Biochemist: The target is a VapC45 PIN like domain-containing protein from Gammaproteobacteria.

Target sequence: MQIFIDENLSRNIALALHHLQTLLPEQHTIQHAIDKFGGYGTPDEIWLKTLIDEGNWVILSKDKFDKNAPEIHAFRAAGIPIFHLDKQWSKHSGWEEAMRLLKWWPDISRLVNSATQPMWYEVLWAHNPKLKGRPLKK

Starting nanobody, numbered sequentially along its chain: QVQLQESGGGLVQPGGSLRLSCAASGSIDEILRMGWYRQAPGKQRELVAAIGRTGSTNYADSVKGRFTISRDNAKNTVYLQMNSLKPEDTAVYYCTAIPFSTLEVYWGQGTQVTVSS

Folding the sequences together gives this model.
């Protein structure tokens, strides 16, 4: 699967995850918004439509999506799962985010590999969370 | 203001084939993505296949290698060729479309596919 990381998470974290993914059995690629679109500030309309058109994406995002927003319905119809980092992630340093994300990345990678339906996954800032998916609502 | 009309459902024996069609009409904007969902009795609606404007495709793991999605952009029509059908494929199949301009999701009324001996 192709994993898209929006610009609210560090590009360096995305690059590190991309390289470390090769140590896991799942053959995912990780791409940051800056690298896919050639810079910061790509309008939401452009990158949303691009991902929906391509359709082979999983989204990892920090507090950018309102789960009641119209784009969530479009992602569901396109078959794009979302892994949402809750608001607690923004209260920590980039290094702390990196360490915690690396700790859980094997579980995320397995869930991405089994995610055949448009699911919303909450990724909580907790010592030992269980990742639990739920269907994107209509 | 998009209407979706499915056709091609029916009864078929295991191992058989069906071809579903779905035509979009109404306010004809460019359609960004078209697809098929299915819902079996007592189960949640699930993605079967979807196809983008440029031909990029997605398939549920349960149908990979058996089903082929295609689209005719000039006719705003999507097709689902279903081969090697199994009783587990029995469901109502719904067409979906996402217009380029609005990102609103449109759904067809559904067509029944029944696979039984």
């Amino acid at each position: 699967m192709q994993i898209f990381i929006d610009e609210n998470l560090s590009r360096n974290i995305a690059l590190a995850l991309h390289h470390l993914q090769t140590l896991l059995p799942e053959q995912h690629t990780i791409q940051h918004a800056i690298d896919k679109f050639g810079g910061y500030g790509t309008p939401d309309e452009i990158w949303l439509k691009t991902l929906i058109d391509e359709g082979n994406w999983v989204i990892l995002s920090k507090d950018k999506f309102d789960k009641n927003a119209p784009e969530i319905h479009a992602f569901r119809a396109a078959g794009i799962p979302i892994f949402h980092l809750d608001k607690q992630w923004s209260k920590h340093s980039g290094w702390e985010e990196a360490m915690r994300l690396l700790k859980w990345w094997p579980d995320i990678s397995r869930l991405v590999n089994s995610a055949t339906q448009p699911m919303w996954y909450e990724v909580l800032w907790a010592h030992n969370p269980k990742l639990k998916g739920r269907p994107l609502k209509k | 203001q998009v209407q979706l009309q499915e056709s091609g459902g029916g009864l078929v024996q295991p191992g058989g084939s069906l071809r579903l069609s779905c035509a979009a009409s109404g306010s004809i904007d460019e359609i960004l993505r078209m697809g098929w969902y299915r819902q079996a009795p007592g189960k949640q609606r699930e993605l079967v296949a979807a196809i983008g404007r440029t031909g990029s495709t997605n398939y549920a793991d349960s149908v990979k290698g058996r089903f082929t999605i295609s689209r005719d952009n000039a006719k705003n029509t999507v097709y689902l060729q279903m081969n090697s059908l199994k009783p587990e494929d029995t469901a109502v199949y719904y067409c979906t479309a996402i217009p380029f301009s609005t990102l609103e999701v449109y759904w067809g009324q559904g067509t029944q596919v029944t696979v039984s001996s």

All structures and binding effects here are computed predictions, not experimental findings.

The first mutant carries Arg33Gly and Gly52Asn. In CDR1, the binder's Arg33 hydrogen-bonds to the backbone of target Ile52 and Asp53 and rests against Ile52 and Ala78. In CDR2, Gly52 grazes target Asp53. Should I expect these substitutions to boost binding?

Structural biologist: No, expect a steep decline, with no reliable bound arrangement. Glycine cannot replace arginine's side-chain hydrogen bonds, and asparagine may crowd position 52, so either could be responsible.

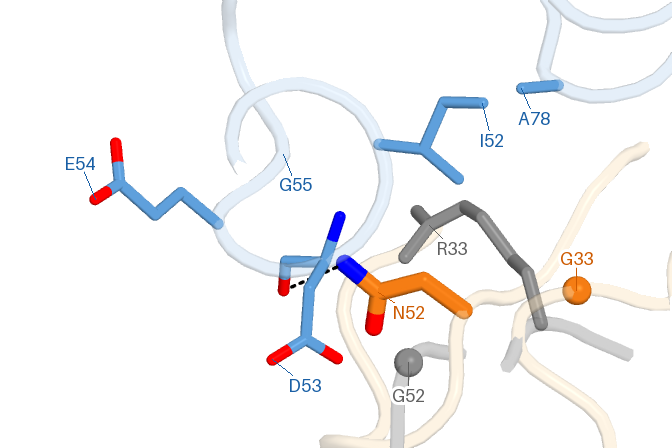
Arg33Gly and Gly52Asn near target Ile52, Asp53 and Ala78, with old side chains gray, new ones orange and target residues blue. Each close-up shows one of several predicted models, with close polar atoms joined by dashes; the description keeps to bonds found in a majority of the models.

Biochemist: Binder Asn58 hydrogen-bonds to target Asn56 and the Gly55 backbone. Phe100, in CDR3, lies against target Lys49 and bonds to it through its own backbone. How do Asn58Val and Phe100Glu alter the interaction?

Structural biologist: The predicted interaction is diminished. Val58 touches target Gly55 and Asn56 without hydrogen bonds, Glu100 keeps both kinds of contact with Lys49, and binder Asp61 leaves target Thr116. Losing the asparagine amide is a plausible cost, though it isn't isolated.

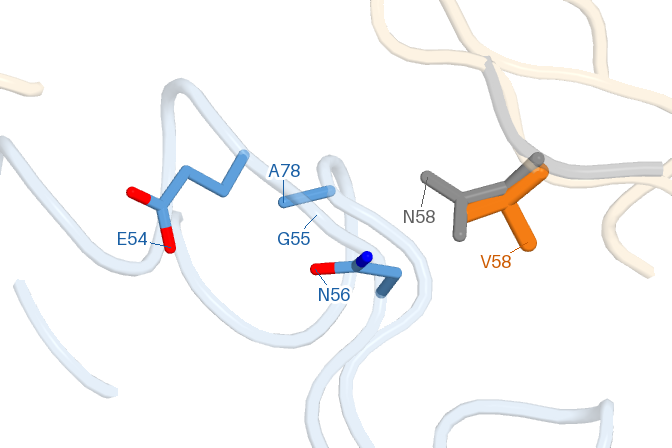
Asn58Val beside target Gly55 and Asn56.

Biochemist: Arg33Lys changes the arginine that reaches target Ile52 and Asp53, and Val105Ile changes a CDR3 valine seated on target His73, Ala74 and Ala77. How does this mutant compare with the reference, still the starting design?

Structural biologist: It is predicted to bind far more weakly, and its placement is uncertain. Both substitutions look conservative, but isoleucine's extra carbon may not fit against that helix. The pair can't settle which is at fault.

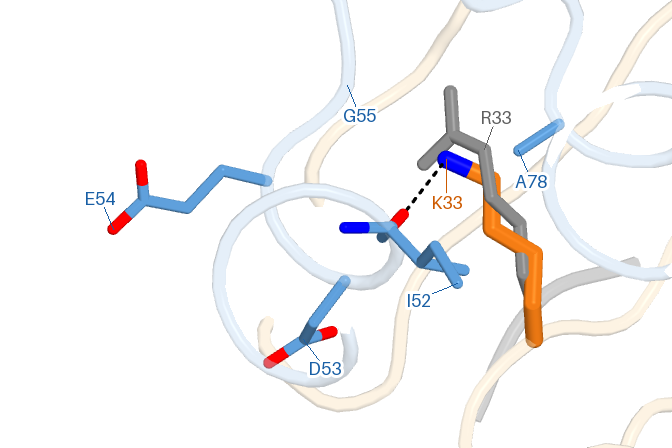
Arg33Lys near target Ile52, Asp53 and Ala78.

Biochemist: Binder Gly52 skims target Asp53, Ser56 hydrogen-bonds to the backbone of target Glu54, and Leu103 leans on target Lys49. Would Gly52Ile, Ser56Asp and Leu103Ala boost binding?

Structural biologist: No, expect a large drop, with no dependable complex. Isoleucine may crowd CDR2, aspartate may repel target Glu54, and alanine offers Lys49 less surface.

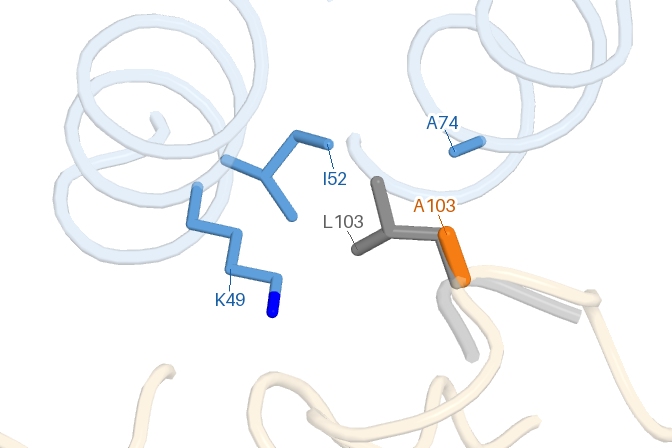
Leu103Ala with target Lys49, Ile52 and Ala74.

Biochemist: Binder Leu32 nestles against target Lys49, Ile52 and Asp53, while binder Arg53 makes a salt bridge and a backbone hydrogen bond to that aspartate. What do Leu32Phe and Arg53Lys do to the interaction?

Structural biologist: It is greatly diminished in the prediction, which finds no convincing fit. A rigid ring may not suit leucine's place on the helix, or lysine may pair less well with the aspartate.

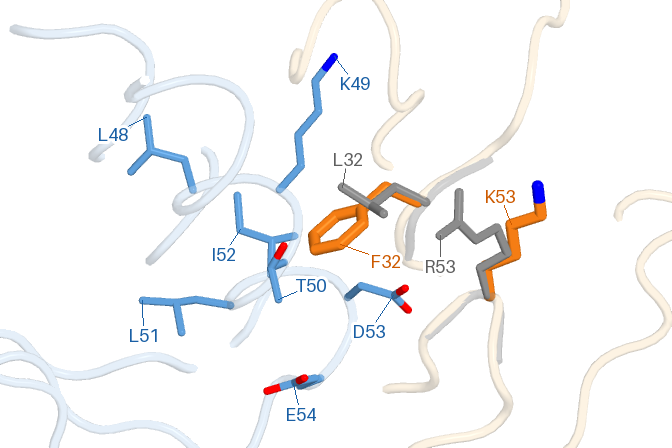
Leu32Phe and Arg53Lys beside target Lys49, Ile52 and Asp53.

Biochemist: Take Arg33Lys, Thr54Ser and Phe100Trp. The arginine contacts target Ile52, Asp53 and Ala78, the CDR2 threonine hardly reaches Asp53, and the phenylalanine lies on Lys49. How does this mutant bind relative to the reference?

Structural biologist: It is predicted to bind more tightly and becomes the reference. Ser54 hydrogen-bonds to target Asp53 through both backbone and side chain. Lys33 keeps the bonds to the target backbone but leaves Ala78, and Trp100 preserves the contacts with target Lys49.

The binder gives up Arg53's salt bridge, Ser56's bond to target Glu54 and Leu47's bond to target Gln117. Serine's new bonds may outweigh those losses, though the three substitutions share the credit. Since lysine is tolerated here, Val105Ile looks the likelier cause of that earlier decline.

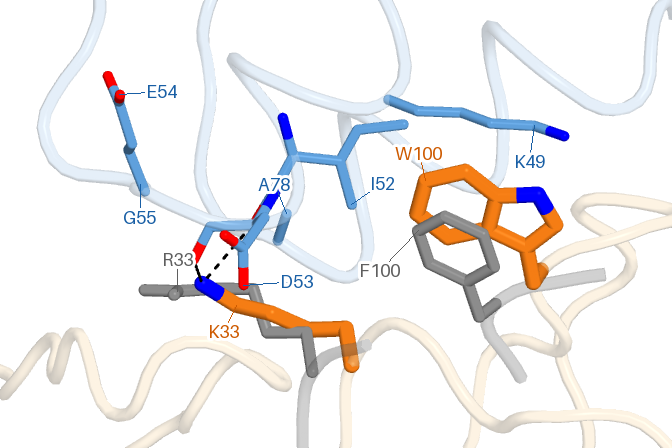
Arg33Lys and Phe100Trp with target Lys49, Ile52 and Asp53.

Biochemist: Binder Leu32 sits on target Lys49, Ile52 and Asp53. In CDR3, Ile98 covers target Ala74, and Thr102 brushes target Pro70. Should I expect a gain from Leu32Glu, Ile98Val and Thr102Trp?

Structural biologist: No, expect much weaker binding and no settled geometry. Glutamate puts a negative charge beside target Asp53, which is probably unfavorable. The shorter valine or bulky tryptophan could also contribute.

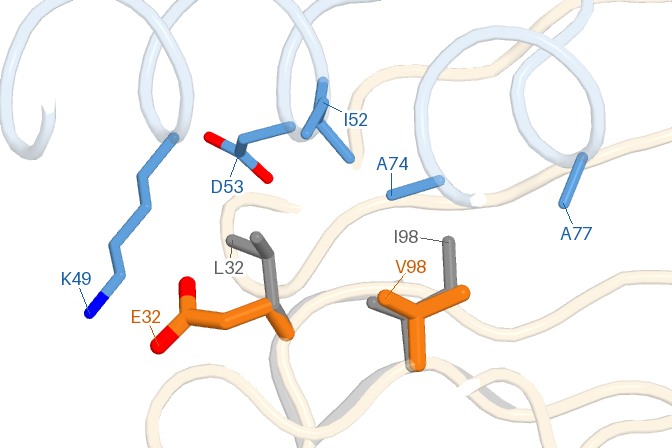
Ile98Val and Leu32Glu near target Ile52, Asp53 and Ala74.

Biochemist: Leu32Pro replaces that same helix-facing leucine, and Ser54Arg replaces the serine bonded to target Asp53. How does the interaction change?

Structural biologist: The modelled interaction is sharply diminished, leaving no trustworthy contacts to inspect. Proline may distort CDR1, and arginine, despite its complementary charge, may be too large for serine's spot.

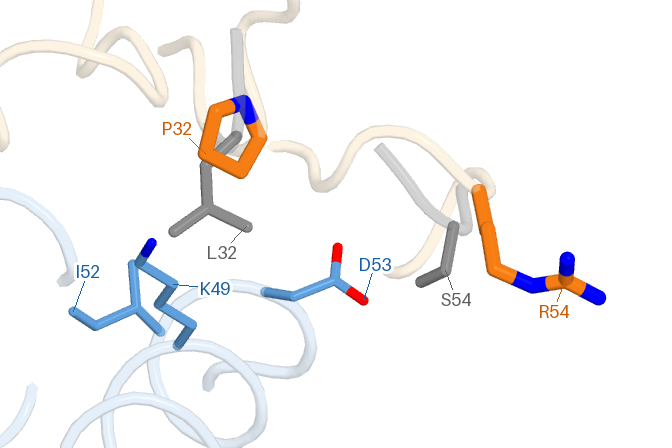
Leu32Pro and Ser54Arg beside target Lys49, Ile52 and Asp53.

Biochemist: Binder Ser56 touches target Glu54, while Ile98 and Val105 together cover target His73, Ala74 and Ala77. How does a mutant with Ser56Gly, Ile98Thr and Val105Ser compare with the reference?

Structural biologist: It is expected to bind far more weakly, with no clear docking position. Smaller, polar side chains probably cover the nonpolar alanine patch poorly, and glycine may loosen CDR2.

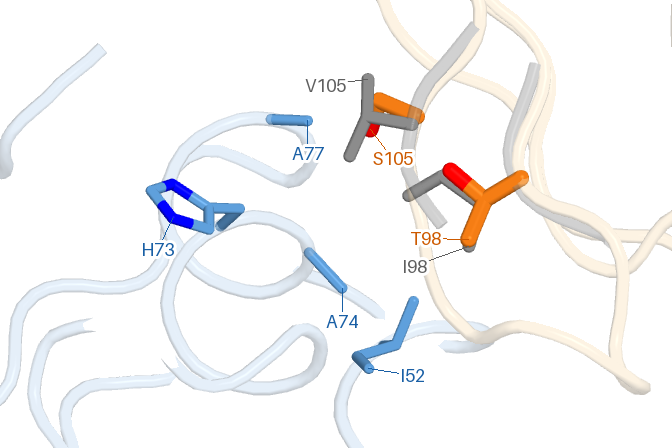
Val105Ser and Ile98Thr with target His73, Ala74 and Ala77.

Biochemist: Binder Lys33 bonds to the backbone of target Ile52 and Asp53, Trp100 lies on target Lys49, and Thr102 just reaches target Pro70. Will Lys33Arg, Trp100Leu and Thr102Ser boost binding?

Structural biologist: No, expect a decline. Leu100 keeps its backbone bond to target Lys49 but loses the packing, and Ser102 has no stable contact. Yet Arg33 regains target Ala78, Ser56 bonds again to target Glu54, and Ile98 reaches target Ala77. These mixed changes don't clearly explain the result.

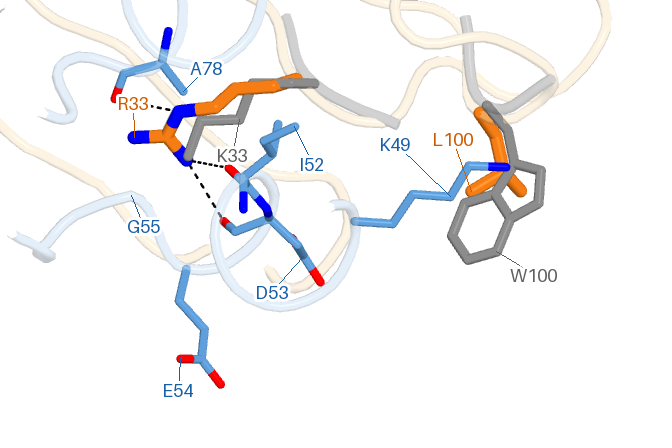
Lys33Arg and Trp100Leu near target Lys49, Ile52 and Ala78.

Biochemist: Binder Lys33 and Ser54 both hydrogen-bond to target Asp53. How does Lys33Arg with Ser54Asp alter the interaction?

Structural biologist: It is predicted to be severely diminished, without a credible bound structure. Arginine at 33 fits in other designs, so I suspect repulsion between the new Asp54 and target Asp53.

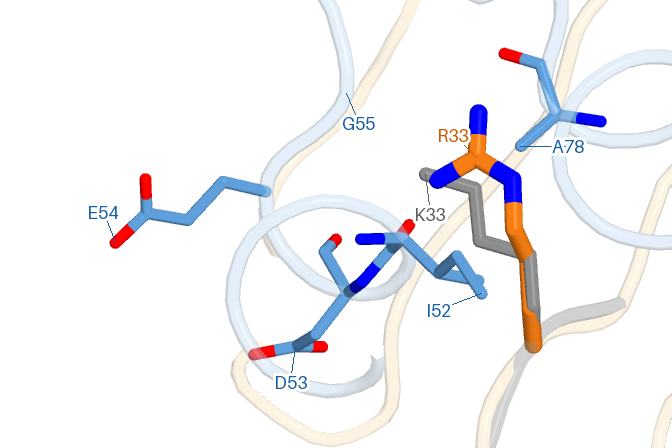
Lys33Arg beside target Ile52, Asp53 and Glu54.

Biochemist: Consider Leu32Ala, Lys33Asp and Thr102His. The leucine and lysine hold target Ile52 and Asp53, and the threonine grazes target Pro70. How does binding compare with the reference?

Structural biologist: Computed binding is far weaker, and the binder can't be placed reliably. Aspartate's side chain cannot donate hydrogen bonds to backbone carbonyls, and alanine removes most of leucine's packing surface. Both probably hurt, while histidine's part is unclear.

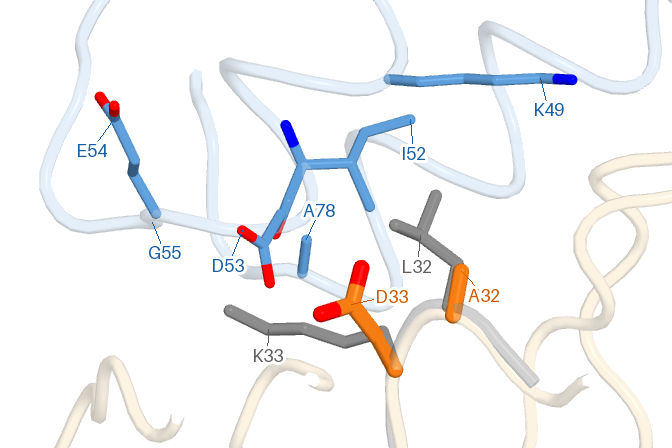
Lys33Asp and Leu32Ala with target Lys49, Ile52 and Asp53.

Biochemist: In CDR3, Pro99 has no lasting target contact, and Ser101 only brushes target Lys49. Should I expect Pro99Leu and Ser101Asp to boost binding?

Structural biologist: Yes, a boost is predicted, and this becomes the reference. Leu99 still makes no lasting contact, and Asp101 only brushes the lysine. However, binder Ile98 gains target Ala77 and Ala78, and Leu103 gains target Pro70. Replacing proline may let the loop settle against the helix, and aspartate may add some attraction to Lys49, though no salt bridge appears.

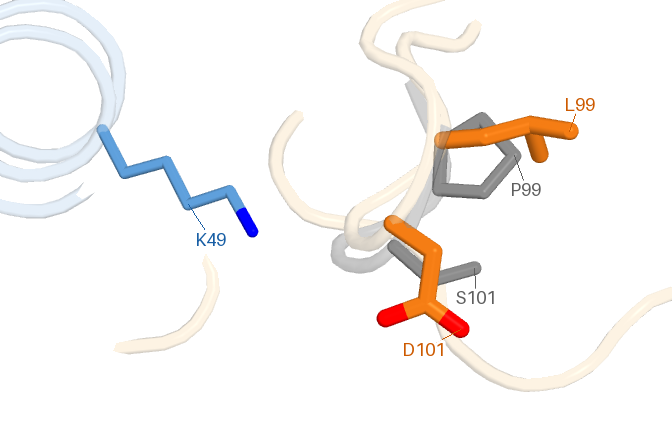
Ser101Asp and Pro99Leu with target Lys49.

Biochemist: Binder Ile98 now covers target Ala74, Ala77 and Ala78, and Gly52 still skims target Asp53. What do Gly52Lys and Ile98Leu do to the interaction?

Structural biologist: The predicted interaction is much diminished, with no well-defined complex. Position 52 may lack room for a side chain, which would fit the asparagine and isoleucine mutants too. Leucine's different branching may also match the alanines poorly.

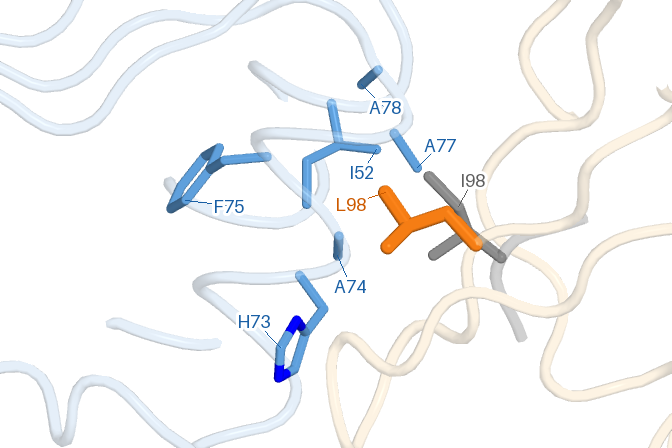
Ile98Leu beside target Ala74, Ala77 and Ala78.

Biochemist: Thr96, at the base of CDR3, scarcely meets target Ala77, while Trp100 rests on target Lys49. How does the mutant with Thr96Tyr and Trp100Leu compare with the reference?

Structural biologist: It is predicted to bind more tightly and takes over as the reference. Tyr96 lies against target Ala77 and hydrogen-bonds to its backbone. Leu100 retains only its backbone bond to target Lys49, and Ile98 loses target Ala78. Tyrosine's longer reach probably drives the gain, although it isn't tested alone.

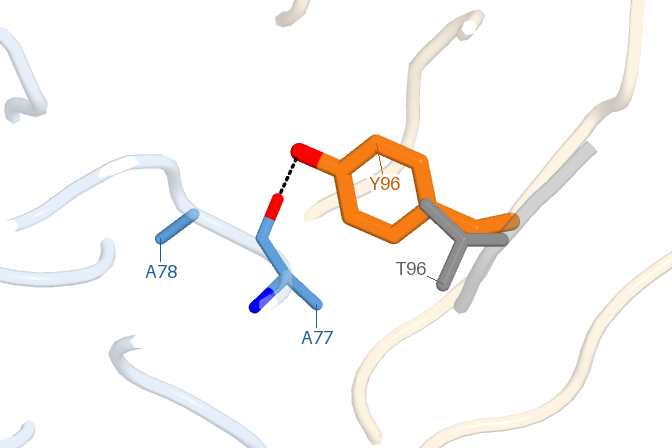
Thr96Tyr beside target Ala77 and Ala78.

Biochemist: Binder Lys33 bonds to the backbone of target Ile52 and Asp53. Asn58 now bonds to the backbone of target Glu54 and touches Gly55 and Asn56. Would Lys33Arg and Asn58Gln boost binding?

Structural biologist: No, expect little change, so the reference stays. Arg33 bonds to the backbone of target Ile52 and Ala78, and Ile98 gains contact with that isoleucine. Gln58 loses the hydrogen bond and touches only target Asn56. The gains and losses may cancel.

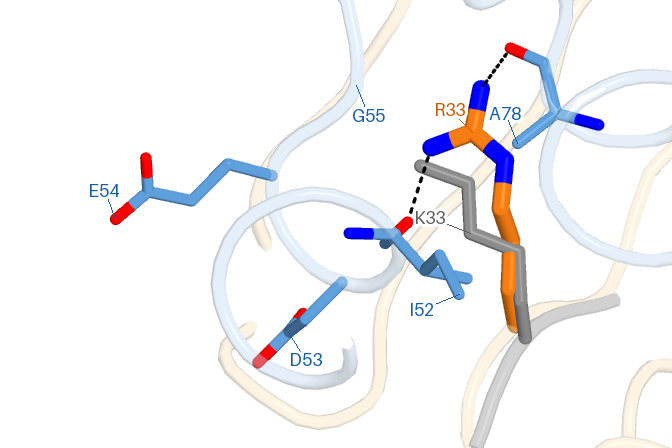
Lys33Arg near target Ile52, Asp53 and Ala78.

Biochemist: Which design is best overall?

Structural biologist: The one carrying Arg33Lys, Thr54Ser, Thr96Tyr, Pro99Leu, Phe100Leu and Ser101Asp. It is predicted to bind far better than the starting nanobody, with a confidently modelled interface.

Its sequence is: QVQLQESGGGLVQPGGSLRLSCAASGSIDEILKMGWYRQAPGKQRELVAAIGRSGSTNYADSVKGRFTISRDNAKNTVYLQMNSLKPEDTAVYYCYAILLDTLEVYWGQGTQVTVSS

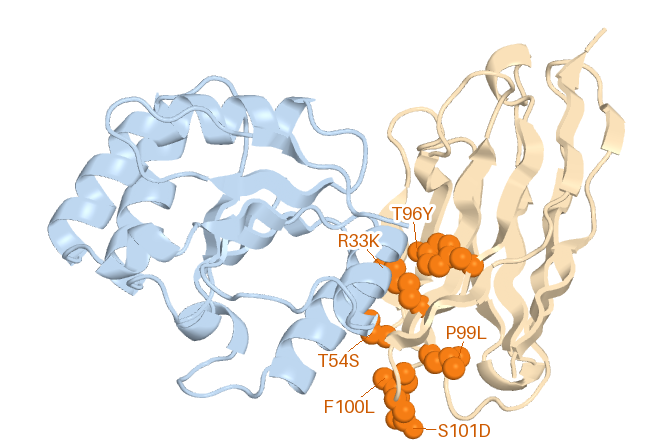
The whole final complex, with the target pale blue, the binder pale orange and side chains that differ from the start as orange spheres.

Biochemist: What does this target want from a binder?

Structural biologist: Along the target stretch from Lys49 to Asn56, the predictions favor leucine at binder position 32 for packing, and lysine or arginine at 33 to bond with backbone carbonyls. They also favor small hydrogen-bonding side chains in CDR2, with Ser54 meeting target Asp53 and Asn58 meeting the adjoining backbone. Position 100 bonds to target Lys49 through its own backbone and needn't be aromatic.

On the target helix from Pro70 to Ala78, they favor nonpolar cover from binder Ile98, Leu103 and Val105, with Tyr96 and framework Tyr37 both touching target Ala77 and bonding to its backbone. Binder Leu99 and Asp101 seem to help indirectly.

Every mutant combines substitutions, so individual warnings are inferences. Still, the predictions argue against replacing binder Leu32 or Gly52, placing acidic residues at 32, 33, 54 or 56 near target Asp53 and Glu54, and changing the shape or polarity of binder Ile98 and Val105.